# Reading an antibody interface on an acyl carrier protein

The target is the acyl carrier protein of the minimal PKS that makes actinorhodin (Act) in Streptomyces, a small helical protein that carries the growing polyketide chain. The binder is an antibody Fv, with a heavy chain (HC) and a light chain (LC). Both the structures and the outcomes here are computed: treat every effect on binding as a sensible estimate from a structure prediction model, not a measurement.

Target sequence: MSALTVDDLKKLLAETAGEDDSVDLAGELDTPFVDLGYDSLALLETAAVLQQRYGIALTDETVGRLGTPRELLDEVNTTPATA

Starting binder, HC then LC: VH: QVQLQQSDAELVKPGASVKISCKASGYTFTRKVMHWAKQKPEQGLEWIGYIYLNSGYTKYNEKFKGKATLTADKSSSTAYMQLNSLTSEDSAVYFCKRIPRHHWGQGTTLTVSS VL: DIQMTQSPASLSVSVGETVTITCRASENINVYLAWYQQKQGKSPQLLVYAGSKLKDGVPSRFSGSGSGTQYSLKINSLQSEDFGSYYCQHTNWDTSTFGGGTRLEIK

Predicted structure:
């Protein structure tokens, strides 16, 4: 599986937490999710979609430790997919 | 651009309740969170709690549980804070602040006086 | 709850000097910290978010730094318009806490 890009993450987060045209995710990769208006439910939903679509299984514990979009993207891209 | 307009100053008697509003206007984010803070004269800021405007989900500072109740009307992008059983200790300026981008309302002065 | 200890509580300095204000958290807050300036009678205004990111339009003489439990706001070459109060704020999923504030007076 190819590595997920920032644009892939942006689309995924838009599905789970809604669109926000005023936030450029590429410029805010190191900004905490709490400062971007996300909540833990949006992150857990994103983890469920990652497993369903890409076979990437992030535990609830791992998701709970991810504080920024960069941390989430890095975790996704270093987590082995099921195959 | 986002603007936060808070309701007008209130002068109330001890024991009463008051409801302060904070209306967001401008480009609407689906992920709006409204924080509330208290500032007594010549004192610092104290966090009261927050509410997600879309879902109504709230978190409170333990100090303000029972004193403050946060609600929201997502169709009008308006957050409300009700303060109950008012005493002179509740006299302060109350601010709303929106996430993302940390936009602050102008403040609402509450004076509790007999 | 996380406690935020902000120091100093007040400071008198001259224009042109460099000022450092600190906030110490009771536990690791992972750069989930913002800095605000509040002029007398006004609402607070964001200066720095995510520990070190400068808000657009804020002068570059302001900078934030820190990690873990200790964070600082630095003002280089202080200007007369910089007087007022400064606050840090930590926010996580469950709670939010302001520091006690710093009153900056221009000598």
């Amino acid at each position: 599986m190819s590595a997920l890009t920032v644009d892939d993450l942006k689309k995924l987060l838009a599905e789970t937490a809604g669109e926000d045209d005023s936030v450029d995710l590429a410029g805010e990769l190191d900004t905490p999710f709490v400062d971007l208006g996300y909540d833990s439910l949006a992150l857990l939903e994103t983890a469920a979609v990652l497993q369903q679509r890409y076979g990437i299984a992030l535990t609830d514990e791992t998701v709970g430790r991810l504080g920024t979009p960069r941390e989430l993207l890095d975790e996704v891209n270093t987590t082995p997919a099921t195959a | 651009q986002v603007q936060l307009q808070q309701s007008d100053a209130e002068l109330v008697k001890p024991g009463a309740s008051v409801k302060i509003s904070c209306k967001a206007s401008g480009y609407t984010f689906t992920r709006k969170v409204m924080h509330w803070a208290k500032q007594k004269p010549e004192q610092g800021l104290e966090w009261i709690g927050y509410i997600y405007l879309n879902s109504g989900y709230t978190k409170y500072n333990e100090k303000f549980k029972g004193k403050a109740t946060l609600t929201a009307d997502k169709s009008s992008s308006t957050a409300y804070m009700q303060l109950n059983s008012l005493t002179s200790e509740d006299s302060a300026v109350y601010f709303c602040k929106r996430i993302p981008r940390h936009h602050w309302g102008q403040g609402t002065t509450l004076t509790v006086s007999s | 709850d996380i406690q935020m200890t902000q120091s100093p509580a007040s400071l008198s300095v001259s224009v042109g000097e460099t000022v450092t204000i600190t906030c110490r958290a009771s536990e690791n807050i992972n750069v989930y910290l913002a800095w605000y300036q509040q002029k007398q009678g006004k609402s607070p205004q964001l200066l720095v978010y995510a520990g070190s990111k400068l808000k657009d339009g804020v002068p570059s003489r302001f900078s934030g730094s820190g990690s873990g439990t200790q964070y600082s706001l630095k003002i280089n070459s202080l200007q007369s318009e910089d007087f007022g109060s400064y606050y840090c704020q930590h926010t996580n999923w469950d709670t939010s806490t302001f520091g006690g504030g710093t009153r900056l007076e221009i000598k």

Residues are numbered sequentially along each chain, so antibody positions may differ from standard schemes.

In the starting model, the site combines acidic residues (Asp20, Glu28, Asp35, Asp39) with a nonpolar patch (Pro32, Phe33, Val34, Leu36, Leu43). HC Arg31 forms a salt bridge with target Asp20, and its side chain hydrogen-bonds to the backbone of target Gly18 and Leu36. HC Arg101 pairs with target Glu28. On the other chain, LC Trp93 packs against the nonpolar patch and LC Tyr49 hydrogen-bonds to target Glu28.

Each round asks what an edit does to the best design so far, called the reference.

## Round 1: HC Y57I + LC V31N

What happens when a tyrosine in CDR-H2 becomes isoleucine while a valine in CDR-L1 becomes asparagine? Predicted affinity increases, and both edits enter the reference.

HC Tyr57 has no steady contact with the target, whereas Ile57 packs on target Asp39. LC Val31 only grazes target Pro32, and Asn31 makes no lasting contact at all. Elsewhere, LC Lys53 gains a salt bridge with target Glu28 and a hydrogen bond to the backbone of Gly27, while HC Arg101 loses its salt bridge with Glu28 and HC His102 its hydrogen bond to Asp35. Because the edits arrive together, the gain cannot be assigned to either one.

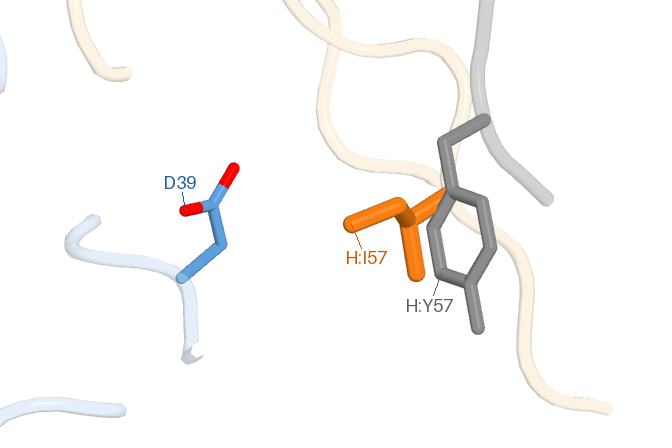
Close-up of HC Y57I, with the old side chain in gray, the new one in orange and target residue Asp39 in blue. Dashes in these pictures mark polar contacts in a single prediction; the description keeps to bonds found in a majority of the models.

## Round 2: HC F29S

HC position 29 lies in CDR-H1. How does the design respond when its large aromatic phenylalanine becomes a small, polar serine? The predicted effect is positive, and the edit is carried forward.

In the reference, Phe29 has no steady target contact. Ser29 packs on target Asp20 and hydrogen-bonds both to that residue and to the backbone of Glu19. Its neighbours join in: HC Thr28 hydrogen-bonds to Asp21, and HC Thr30 pairs backbone to backbone with Glu19. HC Arg98 gains a salt bridge with Asp20 as HC Lys32 loses one. A small hydroxyl side chain probably suits this polar, acidic stretch better than a greasy ring.

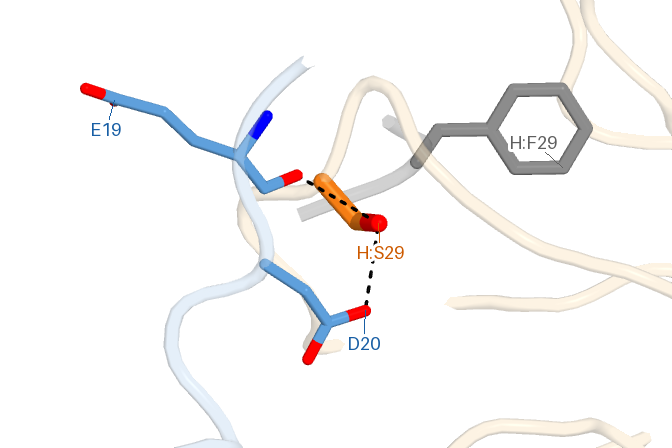
Close-up of HC F29S, with the old binder laid onto the new pose and target residues Glu19 and Asp20 drawn.

## Round 3: HC R31F

What if the arginine at HC 31, also in CDR-H1, gives way to phenylalanine? The design is predicted to bind far worse, so the reference stays as it is.

Arg31 reaches the backbone of target Gly18 and Leu36 through side-chain hydrogen bonds, pairs backbone to backbone with Glu19, and packs on Glu19, Gly37 and Tyr38. Phe31 keeps no steady contact. The damage spreads to HC Ser29, which loses its hydrogen bonds to Glu19 and Asp20, even though HC Lys32 now packs on Asp20 and Gly37. The likely reason is that phenylalanine cannot replace arginine's charge or its side-chain hydrogen bonds.

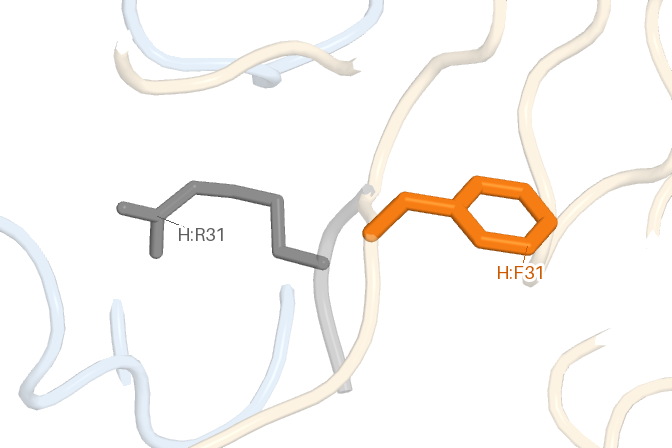
Close-up of HC R31F, with the old binder laid onto the new pose and no target residue close enough to be drawn.

## Round 4: LC K55A

LC position 55 is in CDR-L2. What does trimming its long, charged lysine to alanine do? Predicted affinity increases, and Ala55 joins the reference.

Neither lysine nor alanine has a steady contact with the target, and no other contact is recorded as changing. The modelled interface therefore doesn't explain the gain.

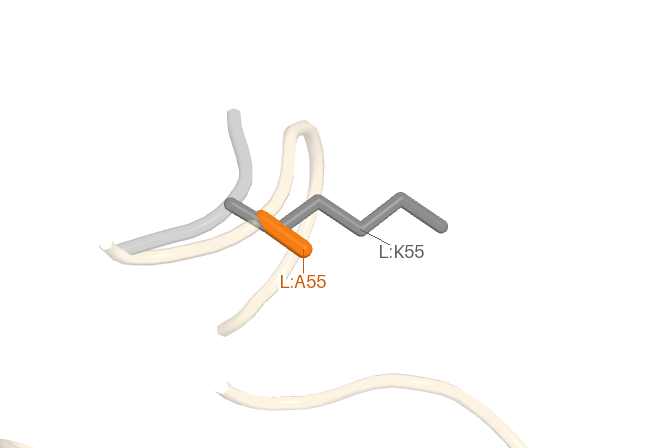
Close-up of LC K55A, with no target residue close enough to be drawn.

## Round 5: LC T91F

Can LC position 91, in CDR-L3, take a phenylalanine in place of its threonine? It can, with little consequence: predicted affinity is about the same, and the reference keeps Thr91.

Thr91 merely brushes target Val34. Phe91 packs on Val34 and Asp35, and HC Arg98 picks up a hydrogen bond to Ser22. The extra contacts bring no clear predicted benefit, and the model doesn't show why.

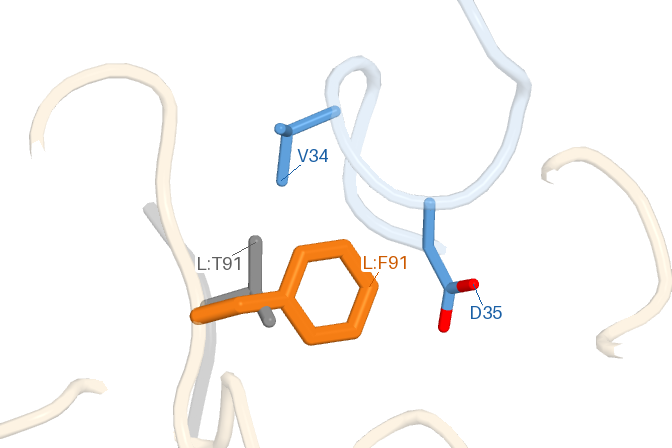
Close-up of LC T91F, with target residues Val34 and Asp35 drawn.

## Round 6: LC N92F

One position along CDR-L3, what does the same aromatic residue do when it replaces asparagine? Here the predicted effect is strongly negative, and the edit is dropped.

Asn92 has only a slight contact with target Val34, while Phe92 packs on Gly67. LC Tyr32 shifts its packing from Val34 to Gly67, LC Thr91 packs on Val34, and LC Lys53 packs on Asp30. On the heavy chain, Thr28 loses its backbone pairing with Asp21 and His102 its packing on Asp35. The bulk of phenylalanine may be forcing this rearrangement, so a new contact at the edited position need not mean a better interface.

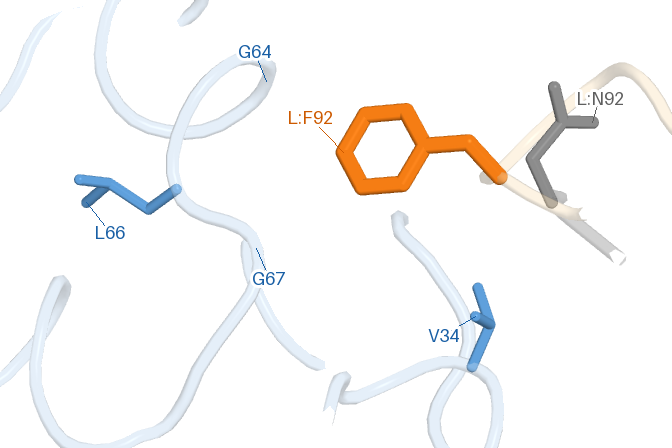
Close-up of LC N92F, with target residues Val34, Gly64, Leu66 and Gly67 drawn.

## Round 7: HC I57V

The isoleucine brought into CDR-H2 in the first round can be shortened slightly, to valine. Does that matter? Hardly: the variant is predicted to bind about as well as the reference, which keeps Ile57.

Ile57 packs on target Asp39 and Leu41, while Val57 has no steady contact. Since losing that packing costs little in the prediction, it probably contributes little. Both side chains are nonpolar and similar in size.

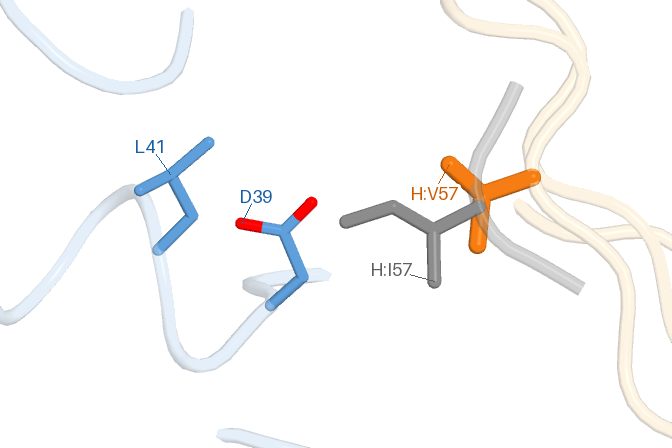
Close-up of HC I57V, with target residues Asp39 and Leu41 drawn.

## Round 8: HC S29V

Back in CDR-H1, what becomes of the design if Ser29 is replaced by valine, which is still small but has no hydroxyl? It is predicted to bind far worse, and Ser29 stays.

Val29 still packs on target Asp20, but the hydrogen bonds to Asp20 and to the backbone of Glu19 are gone. HC Thr28 and HC Thr30 also lose their backbone pairings with Asp21 and Glu19, and HC Pro100 no longer packs on Asp20. A new salt bridge from HC Arg31 to Asp20 does not make up for this. The missing hydroxyl is the plainest explanation.

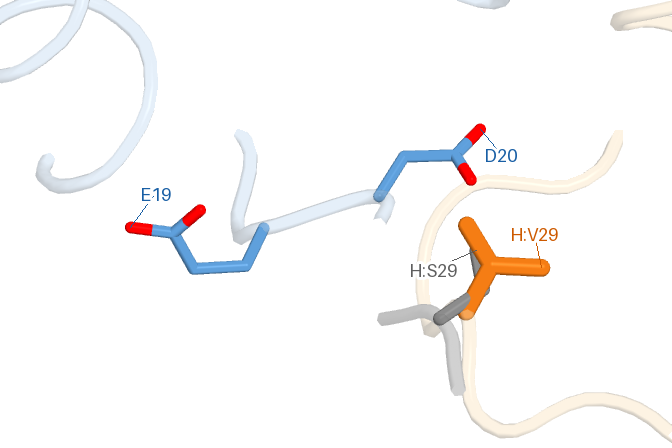
Close-up of HC S29V, with target residues Glu19 and Asp20 drawn.

## Round 9: HC R98S

HC Arg98 sits in CDR-H3. How much does the design depend on its positive charge when serine takes its place? Very little, it seems: predicted affinity is about the same, and the reference is unchanged.

Arg98 forms a salt bridge with target Asp20, and Ser98 has no steady contact. LC Tyr32 also stops packing on Val34. The modelled salt bridge is apparently not essential, though the contacts don't show what offsets its loss.

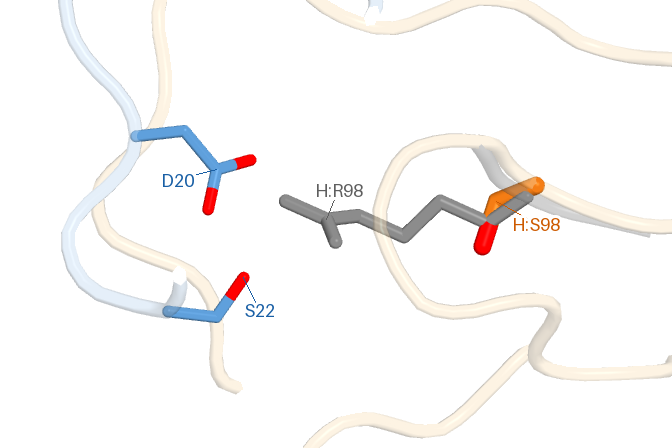
Close-up of HC R98S, with target residues Asp20 and Ser22 drawn.

## Round 10: HC R31M

Methionine is long and flexible like arginine, but uncharged. Can it serve at HC 31? No: predicted affinity decreases sharply, and Arg31 remains.

In the current reference, Arg31 packs on target Ala17, Glu19, Gly37 and Tyr38, and hydrogen-bonds to Tyr38 as well as to the backbone of Gly18 and Leu36. Met31 holds none of these contacts, and the whole binding pose shifts. HC Ser29 again loses its hydrogen bonds to Glu19 and Asp20. Length without polarity is probably not enough.

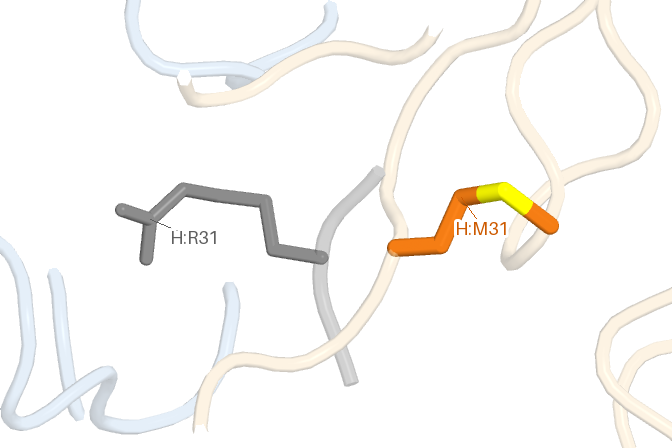
Close-up of HC R31M, with the old binder laid onto the new pose and no target residue close enough to be drawn.

## Round 11: HC R31Y

Would tyrosine, an aromatic residue with a polar hydroxyl, do the job at HC 31? It is predicted to bind worse, and the reference stands.

Tyr31 makes no steady contact, so everything Arg31 held is lost. HC Lys32 packs on target Gly37 instead, but HC Ser29 gives up its hydrogen bond to the backbone of Glu19 and its packing on Asp20, and HC Thr28 its backbone pairing with Asp21. A single hydroxyl on a neutral ring is likely a poor stand-in for arginine's charged, multiply bonding end.

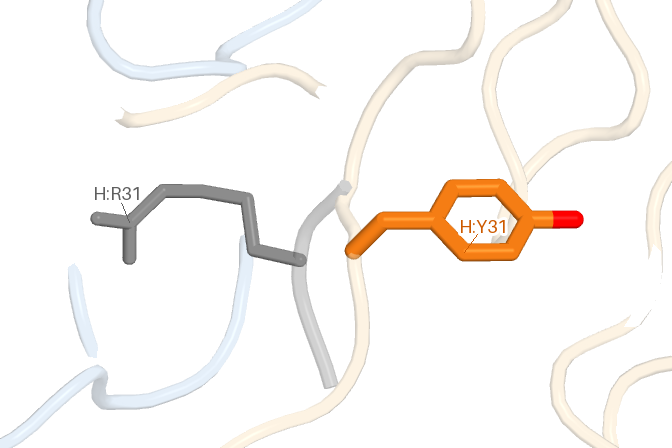
Close-up of HC R31Y, with the old binder laid onto the new pose and no target residue close enough to be drawn.

## Round 12: HC R31K

Lysine keeps the positive charge at HC 31. Is charge alone sufficient? The predicted effect is still negative, and the edit is not kept.

Lys31 packs on target Ala17 but forms none of the hydrogen bonds to Gly18, Leu36 or Tyr38. HC Thr30 loses its hydrogen bonds with Glu19, and HC Thr28 its backbone pairing with Asp21. Lysine can form fewer hydrogen bonds than arginine, which may be why sharing its charge does not rescue the site.

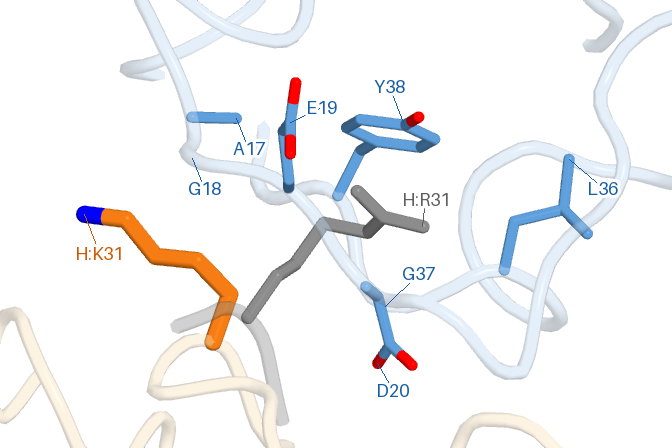
Close-up of HC R31K, with target residues Ala17, Gly18, Glu19, Asp20, Leu36, Gly37 and Tyr38 drawn.

## Round 13: HC S29Y

Tyrosine restores a hydroxyl at HC 29, but on a much larger side chain. Does the design accept it? It is predicted to bind worse, so Ser29 is retained.

Tyr29 lies near target Glu19, Asp20, Asp21 and Ser22 without engaging any of them firmly. The hydrogen bonds of Ser29 disappear, along with the salt bridge from HC Arg98 to Asp20 and the packing of HC Pro100 there. Size is the probable problem: a hydroxyl seems useful here only on a small side chain.

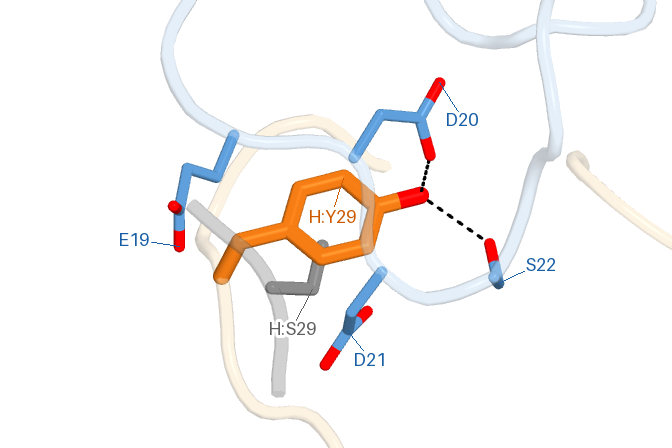
Close-up of HC S29Y, with target residues Glu19, Asp20, Asp21 and Ser22 drawn.

## Round 14: LC T91D

LC 91 has already been tested with a large aromatic residue. What about aspartate, close to threonine in size but negatively charged? Predicted affinity falls steeply, and Thr91 stays.

Asp91, like Thr91, only skims target Val34. LC Tyr32 loses its packing on Val34, and HC Arg31 its packing on Ala17. Such small changes hardly account for so large a drop, but a negative charge beside a nonpolar residue, on a target rich in acids, is a plausible cause.

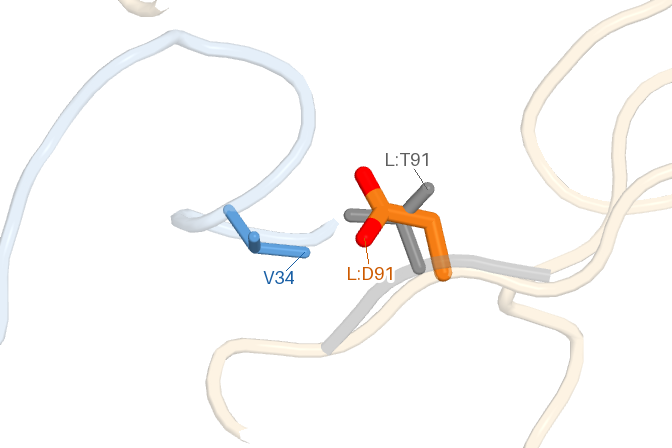
Close-up of LC T91D, with target residue Val34 drawn.

## Round 15: LC Y49D

LC Tyr49 belongs to the framework, yet it touches the target. Can aspartate replace it? The variant is predicted to bind far worse, and the reference is unchanged.

Tyr49 hydrogen-bonds to target Glu28 and packs on Glu28 and Thr31. With Asp49 the model settles on no binding arrangement it trusts, so the new contacts cannot be read. Swapping an aromatic ring for a negative charge next to an acidic residue would be expected to hurt.

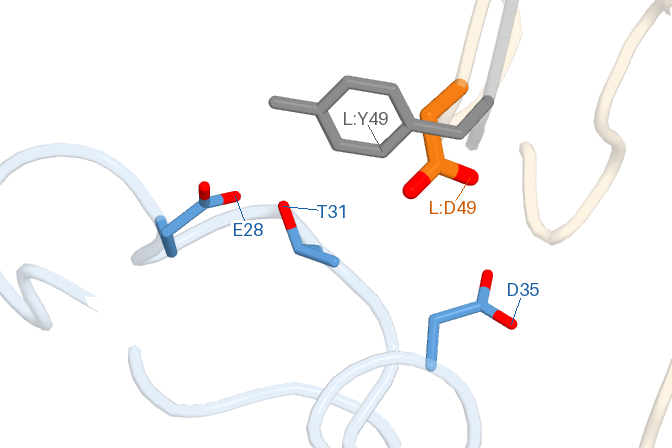
Close-up of LC Y49D, with target residues Glu28, Thr31 and Asp35 drawn.

## Round 16: HC R31D

What does reversing the charge at HC 31, from arginine to aspartate, do? The predicted effect is strongly negative, and Arg31 is kept.

Asp31 has no steady contact. HC Thr30 loses its hydrogen bonds with target Glu19, and HC Thr28 its backbone pairing with Asp21, while LC Thr91 gains packing on Val34. A negative side chain can't supply arginine's interactions and is likely to be repelled by the acids nearby.

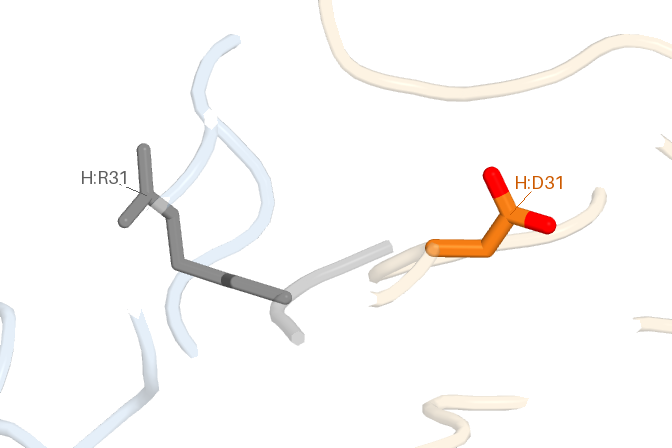
Close-up of HC R31D, with the old binder laid onto the new pose and no target residue close enough to be drawn.

## Round 17: HC K32D

The same charge reversal can be made one residue along, where HC Lys32 becomes aspartate. Does it act the same way? It does not: predicted affinity increases, and Asp32 enters the reference.

Lys32 has no steady contact in the reference, while Asp32 sits close to target Asp20, a pairing of like charges that would normally be unfavorable. HC Arg31 now packs on Asp20 rather than Ala17, HC Arg98 gains a hydrogen bond to Ser22, and HC Ile57 loses its packing on Leu41. These modest shifts don't clearly explain the gain, which runs against simple charge reasoning.

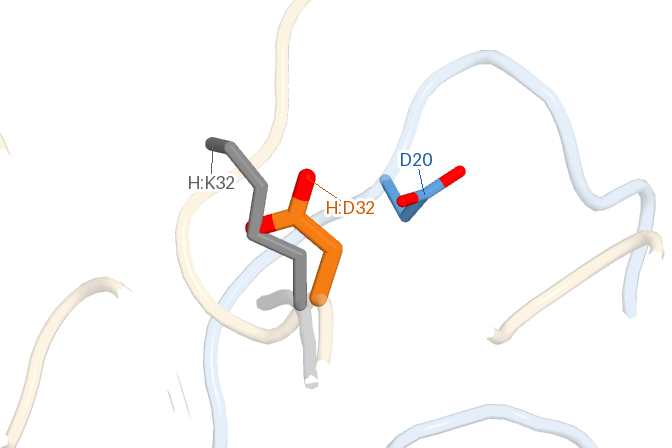
Close-up of HC K32D, with target residue Asp20 drawn.

## Round 18: HC V33Y + LC Y49E

What follows when CDR-H1 gains a tyrosine at HC 33 and the framework tyrosine at LC 49 becomes glutamate? The pair is predicted to bind far worse, and neither edit is adopted.

HC Tyr33 keeps Val33's packing on target Gly37 and adds a hydrogen bond to Asp39. LC Glu49, however, gives up Tyr49's contacts with Glu28 and Thr31 and places a negative charge near Glu28 and Asp35. HC Tyr52 also loses its hydrogen bond to the backbone of Tyr38. Like-charge repulsion at LC 49 is a reasonable suspect, in line with the earlier aspartate there, but the effect of V33Y alone remains unknown.

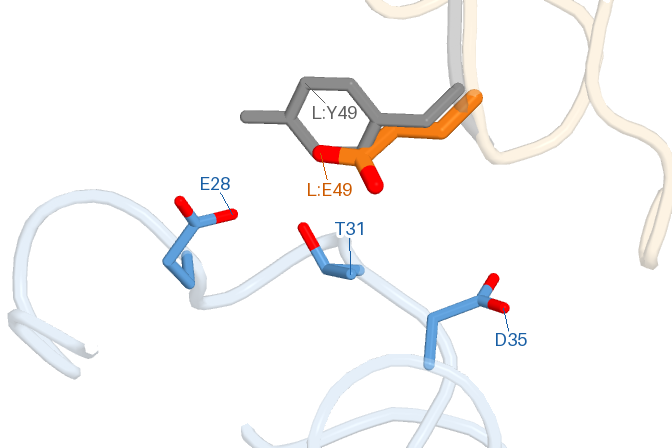
Close-up of LC Y49E, with target residues Glu28, Thr31 and Asp35 drawn.

## The best design and what the target wants

The best design is the reference left by round 17. It carries HC Y57I, F29S and K32D with LC V31N and K55A, and is predicted to bind far better than the starting design.

Best binder, HC then LC: VH: QVQLQQSDAELVKPGASVKISCKASGYTSTRDVMHWAKQKPEQGLEWIGYIYLNSGITKYNEKFKGKATLTADKSSSTAYMQLNSLTSEDSAVYFCKRIPRHHWGQGTTLTVSS VL: DIQMTQSPASLSVSVGETVTITCRASENINNYLAWYQQKQGKSPQLLVYAGSKLADGVPSRFSGSGSGTQYSLKINSLQSEDFGSYYCQHTNWDTSTFGGGTRLEIK

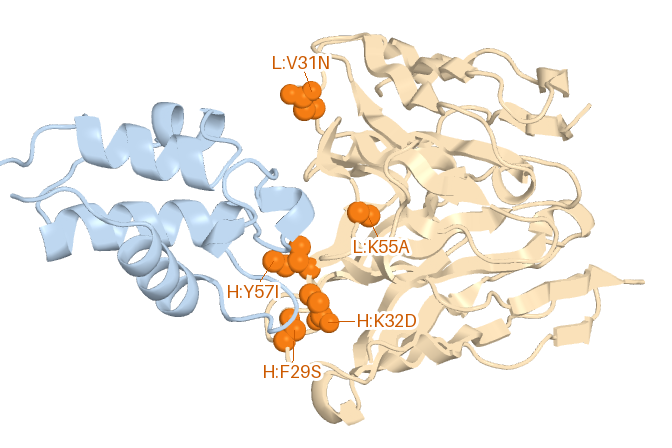
The whole final complex, with the target in pale blue, the binder in pale orange and the side chains that differ from the start as orange spheres.

The predictions favor a binder that meets the acidic loop of this target with a precise CDR-H1. HC 31 wants arginine: phenylalanine, methionine, tyrosine, lysine and aspartate all fare worse, so neither length, a hydroxyl nor positive charge suffices alone. HC 29 wants a side chain both small and polar. Serine outperforms phenylalanine, valine and tyrosine, which each lack one of those qualities or both.

On the light chain, position 49 favors its tyrosine, which touches target Glu28 and Thr31. Aspartate there is heavily penalized, and glutamate appears only in a failing pair. Position 91 tolerates threonine or phenylalanine but not aspartate, and position 92 should not take phenylalanine. LC Trp93, on the nonpolar patch, and LC Lys53, paired with Glu28, look important in the final model, but neither has been varied.

Other positions are more forgiving or harder to read. HC 57 accepts isoleucine or valine, and HC 98 accepts arginine or serine, so a visible contact is not always a valuable one. Alanine at LC 55 and aspartate at HC 32 are favored for reasons the contacts don't reveal. The aspartate also warns against a blanket rule: added negative charge is predicted to hurt at HC 31, LC 49 and LC 91, yet to help at HC 32. The separate contributions of Y57I and V31N remain unresolved.